Researcher: A tyrosine sits in a loop of our target, near two helical valines and several acidic residues. The protein is a cysteine-rich CPCC domain-containing protein from a Clostridiales bacterium, and the binder is a 91-residue minibinder.

Target: MNIGIECPVCGRDKFEDFSDLDSCSVCGWKINVVQYDDHDYSNGNNALSVNECKLEWSLLNNEKTKDTAQKLKSEFTEAMHGLRREFREKGRIKSGMTCDEIRQREIKEREGYVERLEELNKA

Starting binder: KMTVKEFMEKNEEAREFLEELKEIVKESGDEELMEILEEFLESNDEKEFRDVFNILIQYLIESGLLTKKQIKELYKVYRDYMDEQEEEEAA

Computed backbone of the complex, before any changes:
């Protein structure tokens, strides 16, 4: 029996321990101890929870949904990068945006993205 | 519930690392990161602790202030604290 941490999203890769900063080589899930211990915990190293990542992964691997899912994922990823970029610029300029404000905007982006994935899954 | 500060009294390795972390963040001049770190040190609720830790680790990774080894040590502090909390509640 291999002792390791199986990727909780796809099950196709293993990490040696939680001290690594690696991503799953198959699905890209970034190791995070909080999210591993609570599969519904969102907005960690991975914006999506483990369970949300599983939904996303299933849609990316379904012939009927994969092209749309990839487009949605690309749009979501760019939106999240934009928020992180905005935070860094405003912090250097002393904009007054707080951790809480950025976290709330990230939550809103994630909820919208998950909603679109759930709608795609129903189709 | 035991705060992270109280945990540091029981775990010398965690204390040494967290004191080093405090100095790194202090010298960076990043006031928001210092506030997050102070909130983490005062946390004593398993749910609150996890939320603050996850914000802290995200900011530390984004800031580039820590080496990969130091990030691994921070994860070890998280798991050691969680393990200690379980032992206290079971007793």
């Amino acid at each position: 029996m291999n002792i390791g941490i199986e990727c909780p999203v796809c099950g196709r890769d293993k990490f040696e321990d939680f001290s690594d900063l690696d991503s799953c080589s198959v699905c890209g899930w970034k190791i995070n101890v909080v999210q591993y211990d609570d599969h519904d915990y969102s907005n960690g190293n991975n914006a999506l929870s483990v369970n949300e990542c599983k939904l996303e992964w299933s849609l990316l691997n379904n012939e009927k949904t994969k092209d749309t899912a990839q487009k949605l994922k690309s749009e979501f990823t760019e939106a999240m990068h934009g928020l992180r970029r905005e935070f860094r610029e405003k912090g250097r300029i002393k904009s007054g945006m707080t951790c809480d404000e950025i976290r709330q905007r990230e939550i809103k982006e994630r909820e919208g993205y998950v909603e679109r994935l759930e709608e795609l899954n129903k189709a | 519930k035991m705060t992270v500060k109280e945990f540091m009294e029981k775990n010398e390795e965690a204390r040494e690392f967290l004191e080093e972390l405090k100095e790194i963040v202090k010298e960076s001049g990043d006031e928001e990161l210092m506030e997050i770190l102070e909130e983490f040190l005062e946390s004593n609720d398993e749910k609150e602790f996890r939320d603050v830790f996850n914000i802290l680790i995200q900011y530390l990774i984004e800031s580039g202030l820590l080496t990969k080894k130091q990030i691994k040590e921070l994860y070890k502090v998280y798991r050691d604290y969680m393990d200690e909390q379980e032992e206290e509640e079971a007793a």

Modeller: The binder meets that site through helices 4 and 5. All structures and binding effects here are computed, and it would take experiments to confirm them.

Researcher: Binder Y78, in helix 5, rests against target V33 and V34. What does Y78H do?

Modeller: Predicted binding is weaker, so the starting design remains the baseline. There is no reliable pose to inspect, but the smaller, more polar histidine probably covers the valines less well.

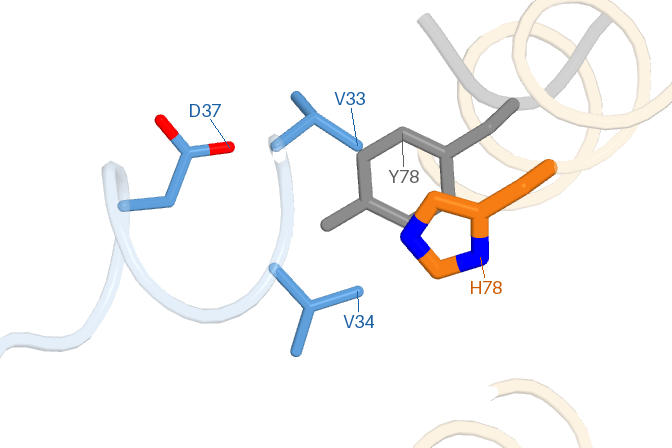
Binder edit Y78H near target V33, V34 and D37, with the old side chain gray, the new one orange and target residues blue. In every panel, a dashed line is a polar contact in that particular model; the text follows the consensus of the predictions, so the two can differ.

Researcher: In helix 4, N54 hydrogen-bonds to target N32 and the N43 backbone, and touches Y41. What about N54V?

Modeller: This variant has stronger predicted binding and becomes the baseline. Valine gives up those hydrogen bonds and nestles against target V34, Y41 and G44, suggesting that nonpolar packing is worth more here.

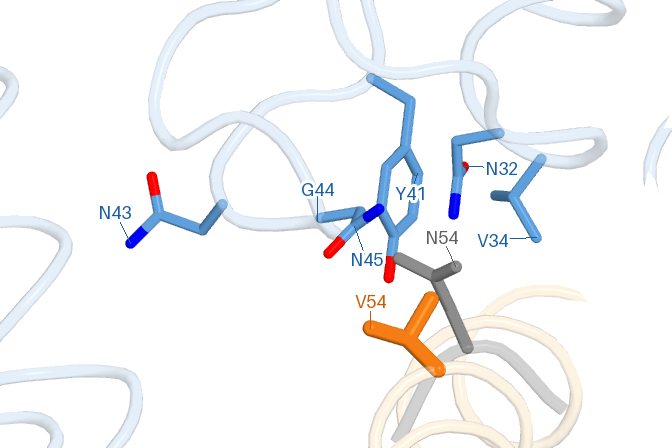
N54V among target N32, V34, Y41, N43, G44 and N45.

Researcher: Take E46K, I71R and K72R together. E46 has no lasting target contact, I71 touches target S19, and K72 touches S19 and forms a salt bridge with D17.

Modeller: Predicted binding is stronger, and all three carry forward. R71 hydrogen-bonds to the target's S19 backbone and lies against S19 and L21, R72 keeps the bridge, and K46 has no steady partner. Binder Q58 gains a hydrogen bond to the target's G44 backbone. Added positive charge may suit this acidic surface, though no single edit can be credited.

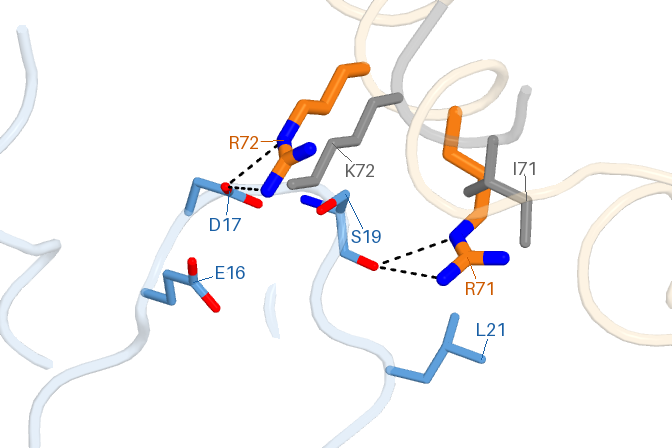
K72R and I71R beside target E16, D17, S19 and L21.

Researcher: R50 lies against target V34 and Y41 and pairs with D38. How does R50K fare?

Modeller: Predicted binding is about the same, so the baseline keeps arginine. Lysine makes the same contacts, presumably because it also offers a long hydrocarbon stem and a positive tip.

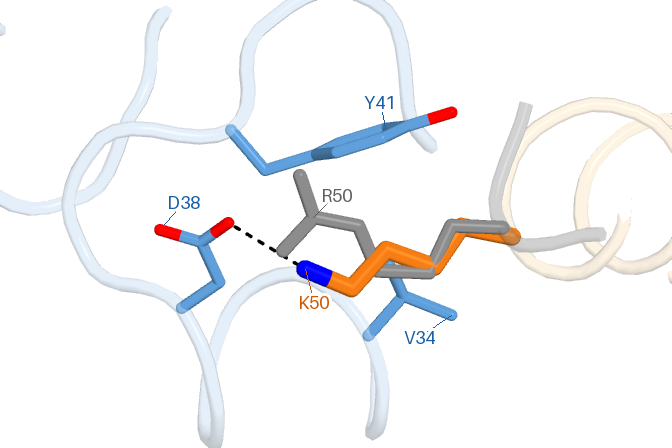
R50K with target V34, D38 and Y41.

Researcher: And E84K, at a helix 5 position without steady target contact?

Modeller: It leaves predicted binding essentially unchanged and is not kept. The lysine finds no partner either, so extra positive charge alone seems insufficient.

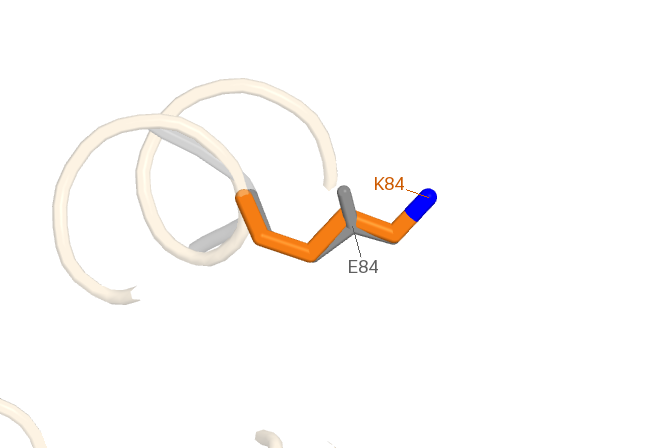
E84K, with no target residue close enough to draw.

Researcher: Suppose R50K, at that V34, Y41 and D38 patch of the target, comes with I57M. I57 has no stable target contact.

Modeller: The pair strengthens predicted binding and joins the baseline. K50 preserves the patch contacts, M57 makes no steady ones, and binder Q58 loses its hydrogen bond. Since R50K alone is neutral, I57M probably makes the difference, but the contacts do not explain how.

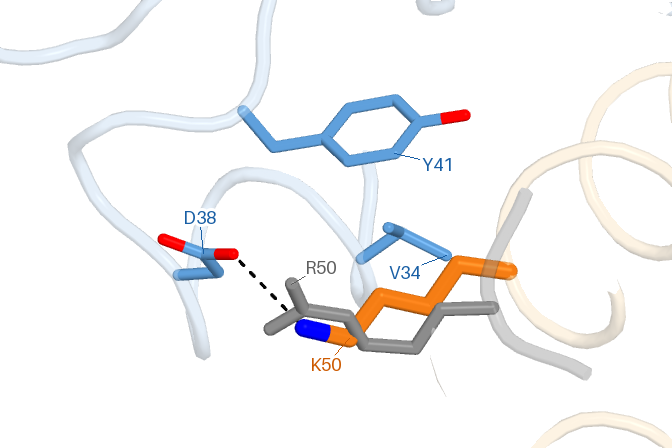
R50K facing target V34, D38 and Y41.

Researcher: What if Y78E replaces the ring lying on target V33 and V34?

Modeller: Predicted binding is far weaker, and tyrosine stays. No dependable pose emerges. A carboxylate is plausibly a poor match for the valines and could repel nearby target D37.

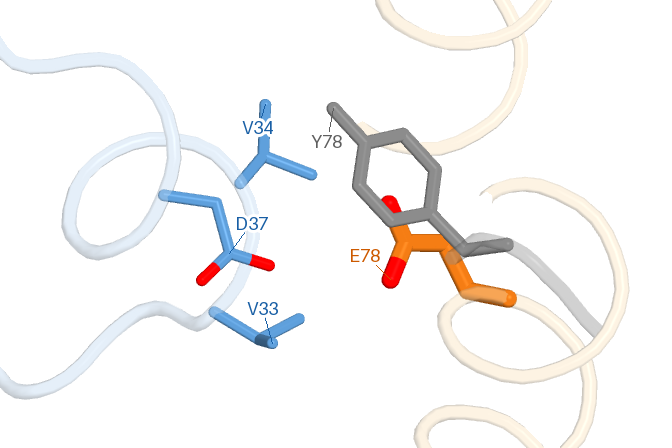
Y78E near target V33, V34 and D37.

Researcher: Consider D51L, Y59W and Y78F. D51 hydrogen-bonds to target Y41 and touches R103, Y59 has no steady contact in this baseline, and Y78 covers the target valines.

Modeller: Together they make predicted binding much weaker, so none is kept. With three edits and no trustworthy pose, this variant cannot show which is responsible.

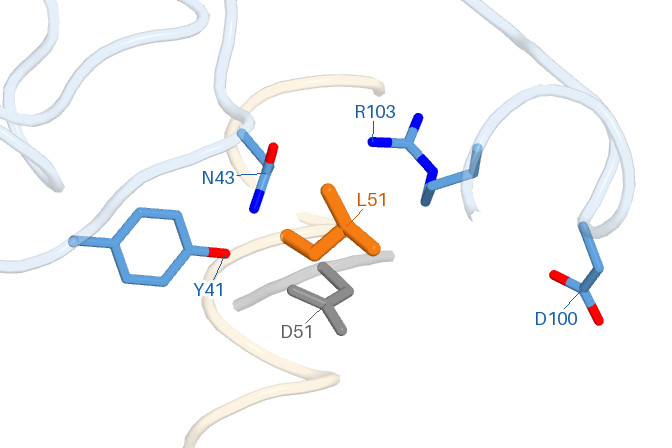
D51L with target Y41, N43, D100 and R103.

Researcher: Then D51L alone, changing the aspartate that meets target Y41 and R103?

Modeller: Predicted binding holds level, and the baseline stands. Leucine still touches R103 but loses the Y41 hydrogen bond, which appears dispensable. The previous loss therefore probably involves Y59W, Y78F or the combination of edits.

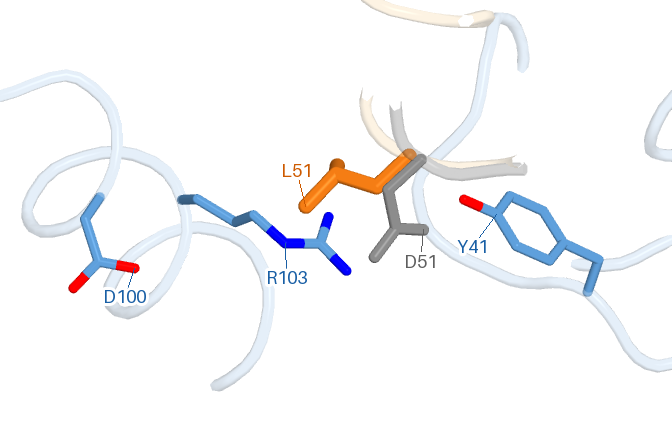
D51L beside target Y41, D100 and R103.

Researcher: What happens with Y78R, again at the ring over target V33 and V34?

Modeller: Far weaker binding is predicted, so it is dropped. Arginine touches V33 and forms a salt bridge with target D37, but loses V34. Binder R79 also loses its contacts with target F18, V33 and D37. The new bridge apparently comes at the expense of both packing and a neighbour's interactions.

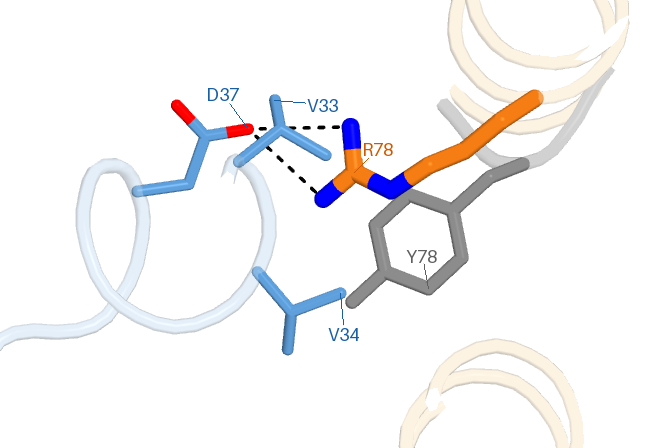
Y78R with target V33, V34 and D37.

Researcher: K50 runs along target V34 and Y41 and bridges to D38. What does K50L give?

Modeller: Much weaker predicted binding, so lysine remains. Leucine keeps V34 and its backbone hydrogen-bonds to Y41, but the salt bridge is gone. Binder R79 loses target F18 and V33, while binder E32 and Y78 gain contacts with target I93 and D37, respectively. Since arginine and lysine both serve here, the missing charge is a likely cause.

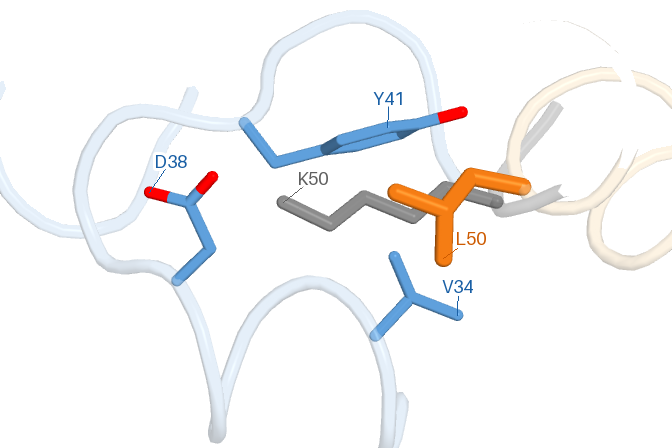
K50L near target V34, D38 and Y41.

Researcher: How about E19D with R72K? Binder E19 has no regular target partner, and R72 pairs with target D17.

Modeller: There is little change in predicted binding, and neither is adopted. Binder D19 remains unengaged, while K72 lies against D17 and keeps the salt bridge. Either positive side chain seems adequate.

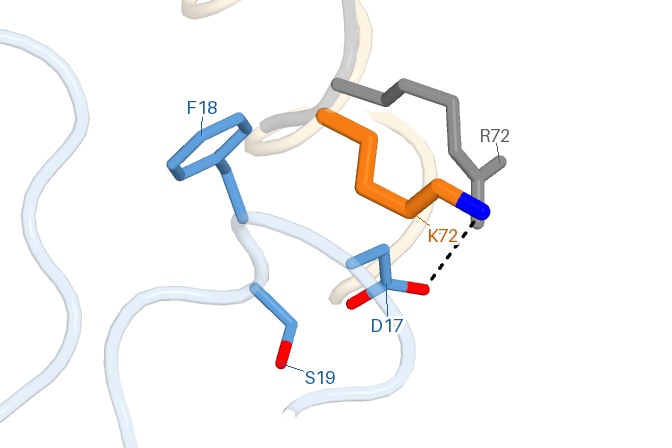
R72K beside target D17, F18 and S19.

Researcher: And Y78V, putting a small nonpolar residue where tyrosine meets target V33 and V34?

Modeller: Predicted binding weakens sharply, and the baseline is retained. Valine only grazes V33 and the binder shifts. Its K50, Y59 and E62 find new contacts, but V54, I61 and K68 lose target V34, L21 and E16, respectively. Being nonpolar is apparently insufficient without the ring's reach.

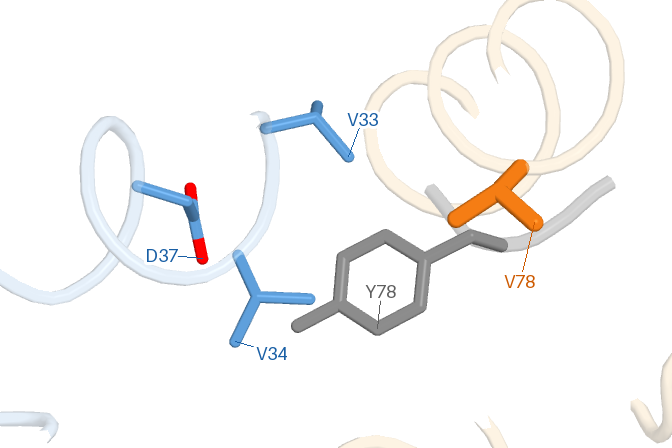
Y78V near target V33, V34 and D37.

Researcher: Now K10Q with Y75A. K10 has no steady target contact, whereas Y75 touches target F18, S19 and V33 and hydrogen-bonds to the F18 backbone.

Modeller: Binding is predicted to be stronger, making this the baseline. A75 retains only V33, Q10 has no partner, and binder F53 now reaches V33 too. Removing bulk may let the helices settle better, although Y75A is not isolated from K10Q.

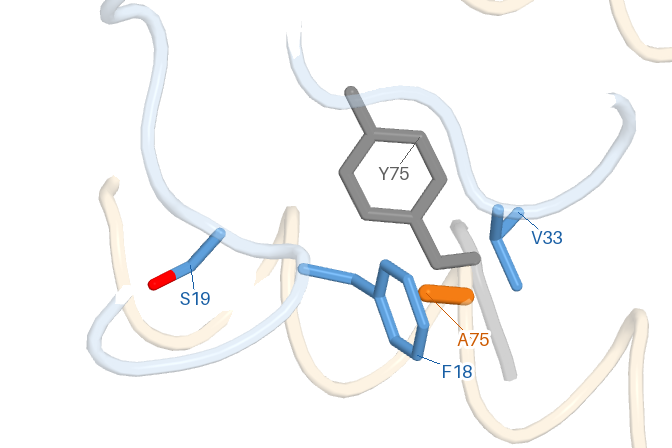
Y75A with target F18, S19 and V33.

Researcher: What of V54F and R71L? V54 sits against target V34, Y41 and G44, while R71 touches S19 and L21 and bonds to the S19 backbone.

Modeller: Predicted binding comes out weaker, and both are discarded. Phenylalanine meets target N32, Y41 and N43, leaving V34 and G44. Leucine keeps the packing but loses the hydrogen bond. Either change could outweigh new contacts elsewhere, including those of binder M57 and I61 with target D20.

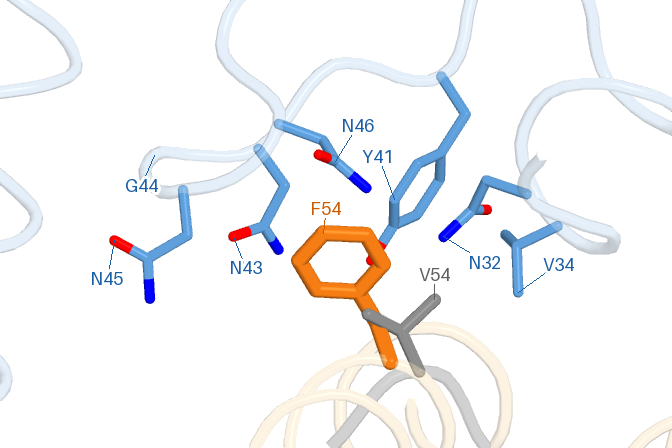
V54F among target N32, V34, Y41, N43, G44, N45 and N46.

Researcher: Binder F17, in helix 2, makes no lasting contact with the target. What does F17T do?

Modeller: It gives stronger predicted binding and is carried forward. Threonine has no steady contact either. Binder K68 gains a hydrogen bond to target S19, while F53 loses target V33. An indirect adjustment of the helices is possible, but the cause is unclear.

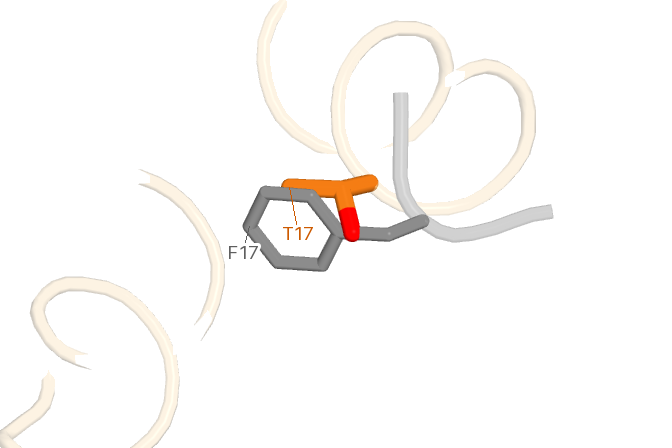
F17T, with no target residue near enough to show.

Researcher: And V4L, K5R and D83K, all at positions without steady target contacts?

Modeller: Predicted binding stays much the same, as does the absence of contacts at those positions. Binder F53 gains target V33 and Q58 hydrogen-bonds to target N45, with no evident net benefit. The baseline is unchanged.

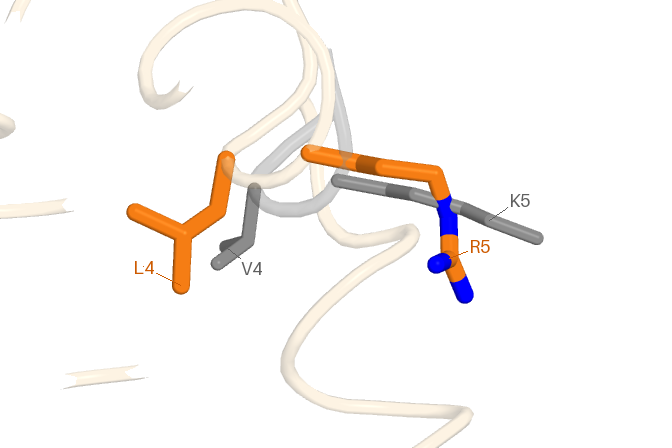
V4L and K5R, with no target residue within drawing range.

Researcher: E73 is in helix 5 but lacks a stable target partner. What about E73N?

Modeller: The prediction is for similar binding, so E73 stays. Asparagine is equally unengaged, which probably explains why removing the charge matters little.

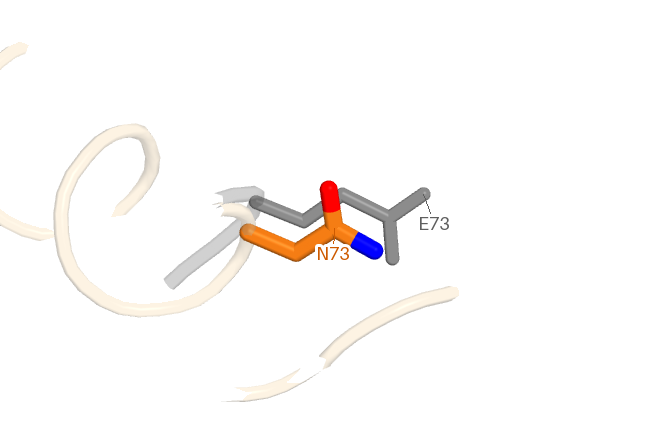
E73N, with no target residue close enough to appear.

Researcher: S63, in helix 4, just brushes target S95. How does S63K compare?

Modeller: Predicted binding hardly moves, and serine is retained. Lysine makes no lasting contact, and the original touch probably contributes little.

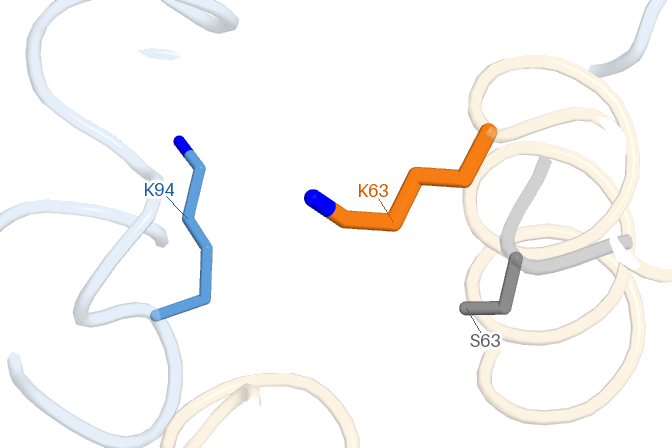
S63K near target K94.

Researcher: Which design is best overall?

Modeller: The baseline carrying K10Q, F17T, E46K, R50K, N54V, I57M, I71R, K72R and Y75A. Its predicted binding is far stronger than the starting design's, and its interface is modelled with confidence.

Final binder: KMTVKEFMEQNEEARETLEELKEIVKESGDEELMEILEEFLESNDKKEFKDVFVILMQYLIESGLLTKKQRRELAKVYRDYMDEQEEEEAA

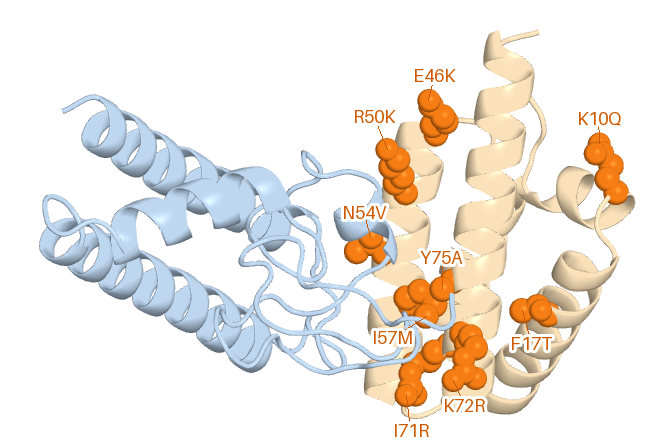
The final complex, with the target pale blue, the binder pale orange and side chains that differ from the start as orange spheres.

Researcher: So what does this target want from a binder?

Modeller: The predictions favor nonpolar cover over target V33, V34 and Y41, supplied by tyrosine at binder position 78 and a compact valine at 54, supported by F53 and a small residue at 75. Binder I61 and Y59 add packing against target L21 and M97.

Around that centre, they favor long positive side chains: lysine or arginine at 50 for target D38 and at 72 for target D17, with arginine at 71 reaching the target's S19 backbone. Binder K68 and R79 pair with target E16 and D37, though no edit tests them.

They argue against histidine, glutamate, arginine or valine at 78, leucine at 50, V54F combined with R71L, and the D51L, Y59W and Y78F combination. Edits away from the interface are often neutral, but positions 17 and 57 suggest that residues without direct contacts can still shape predicted binding.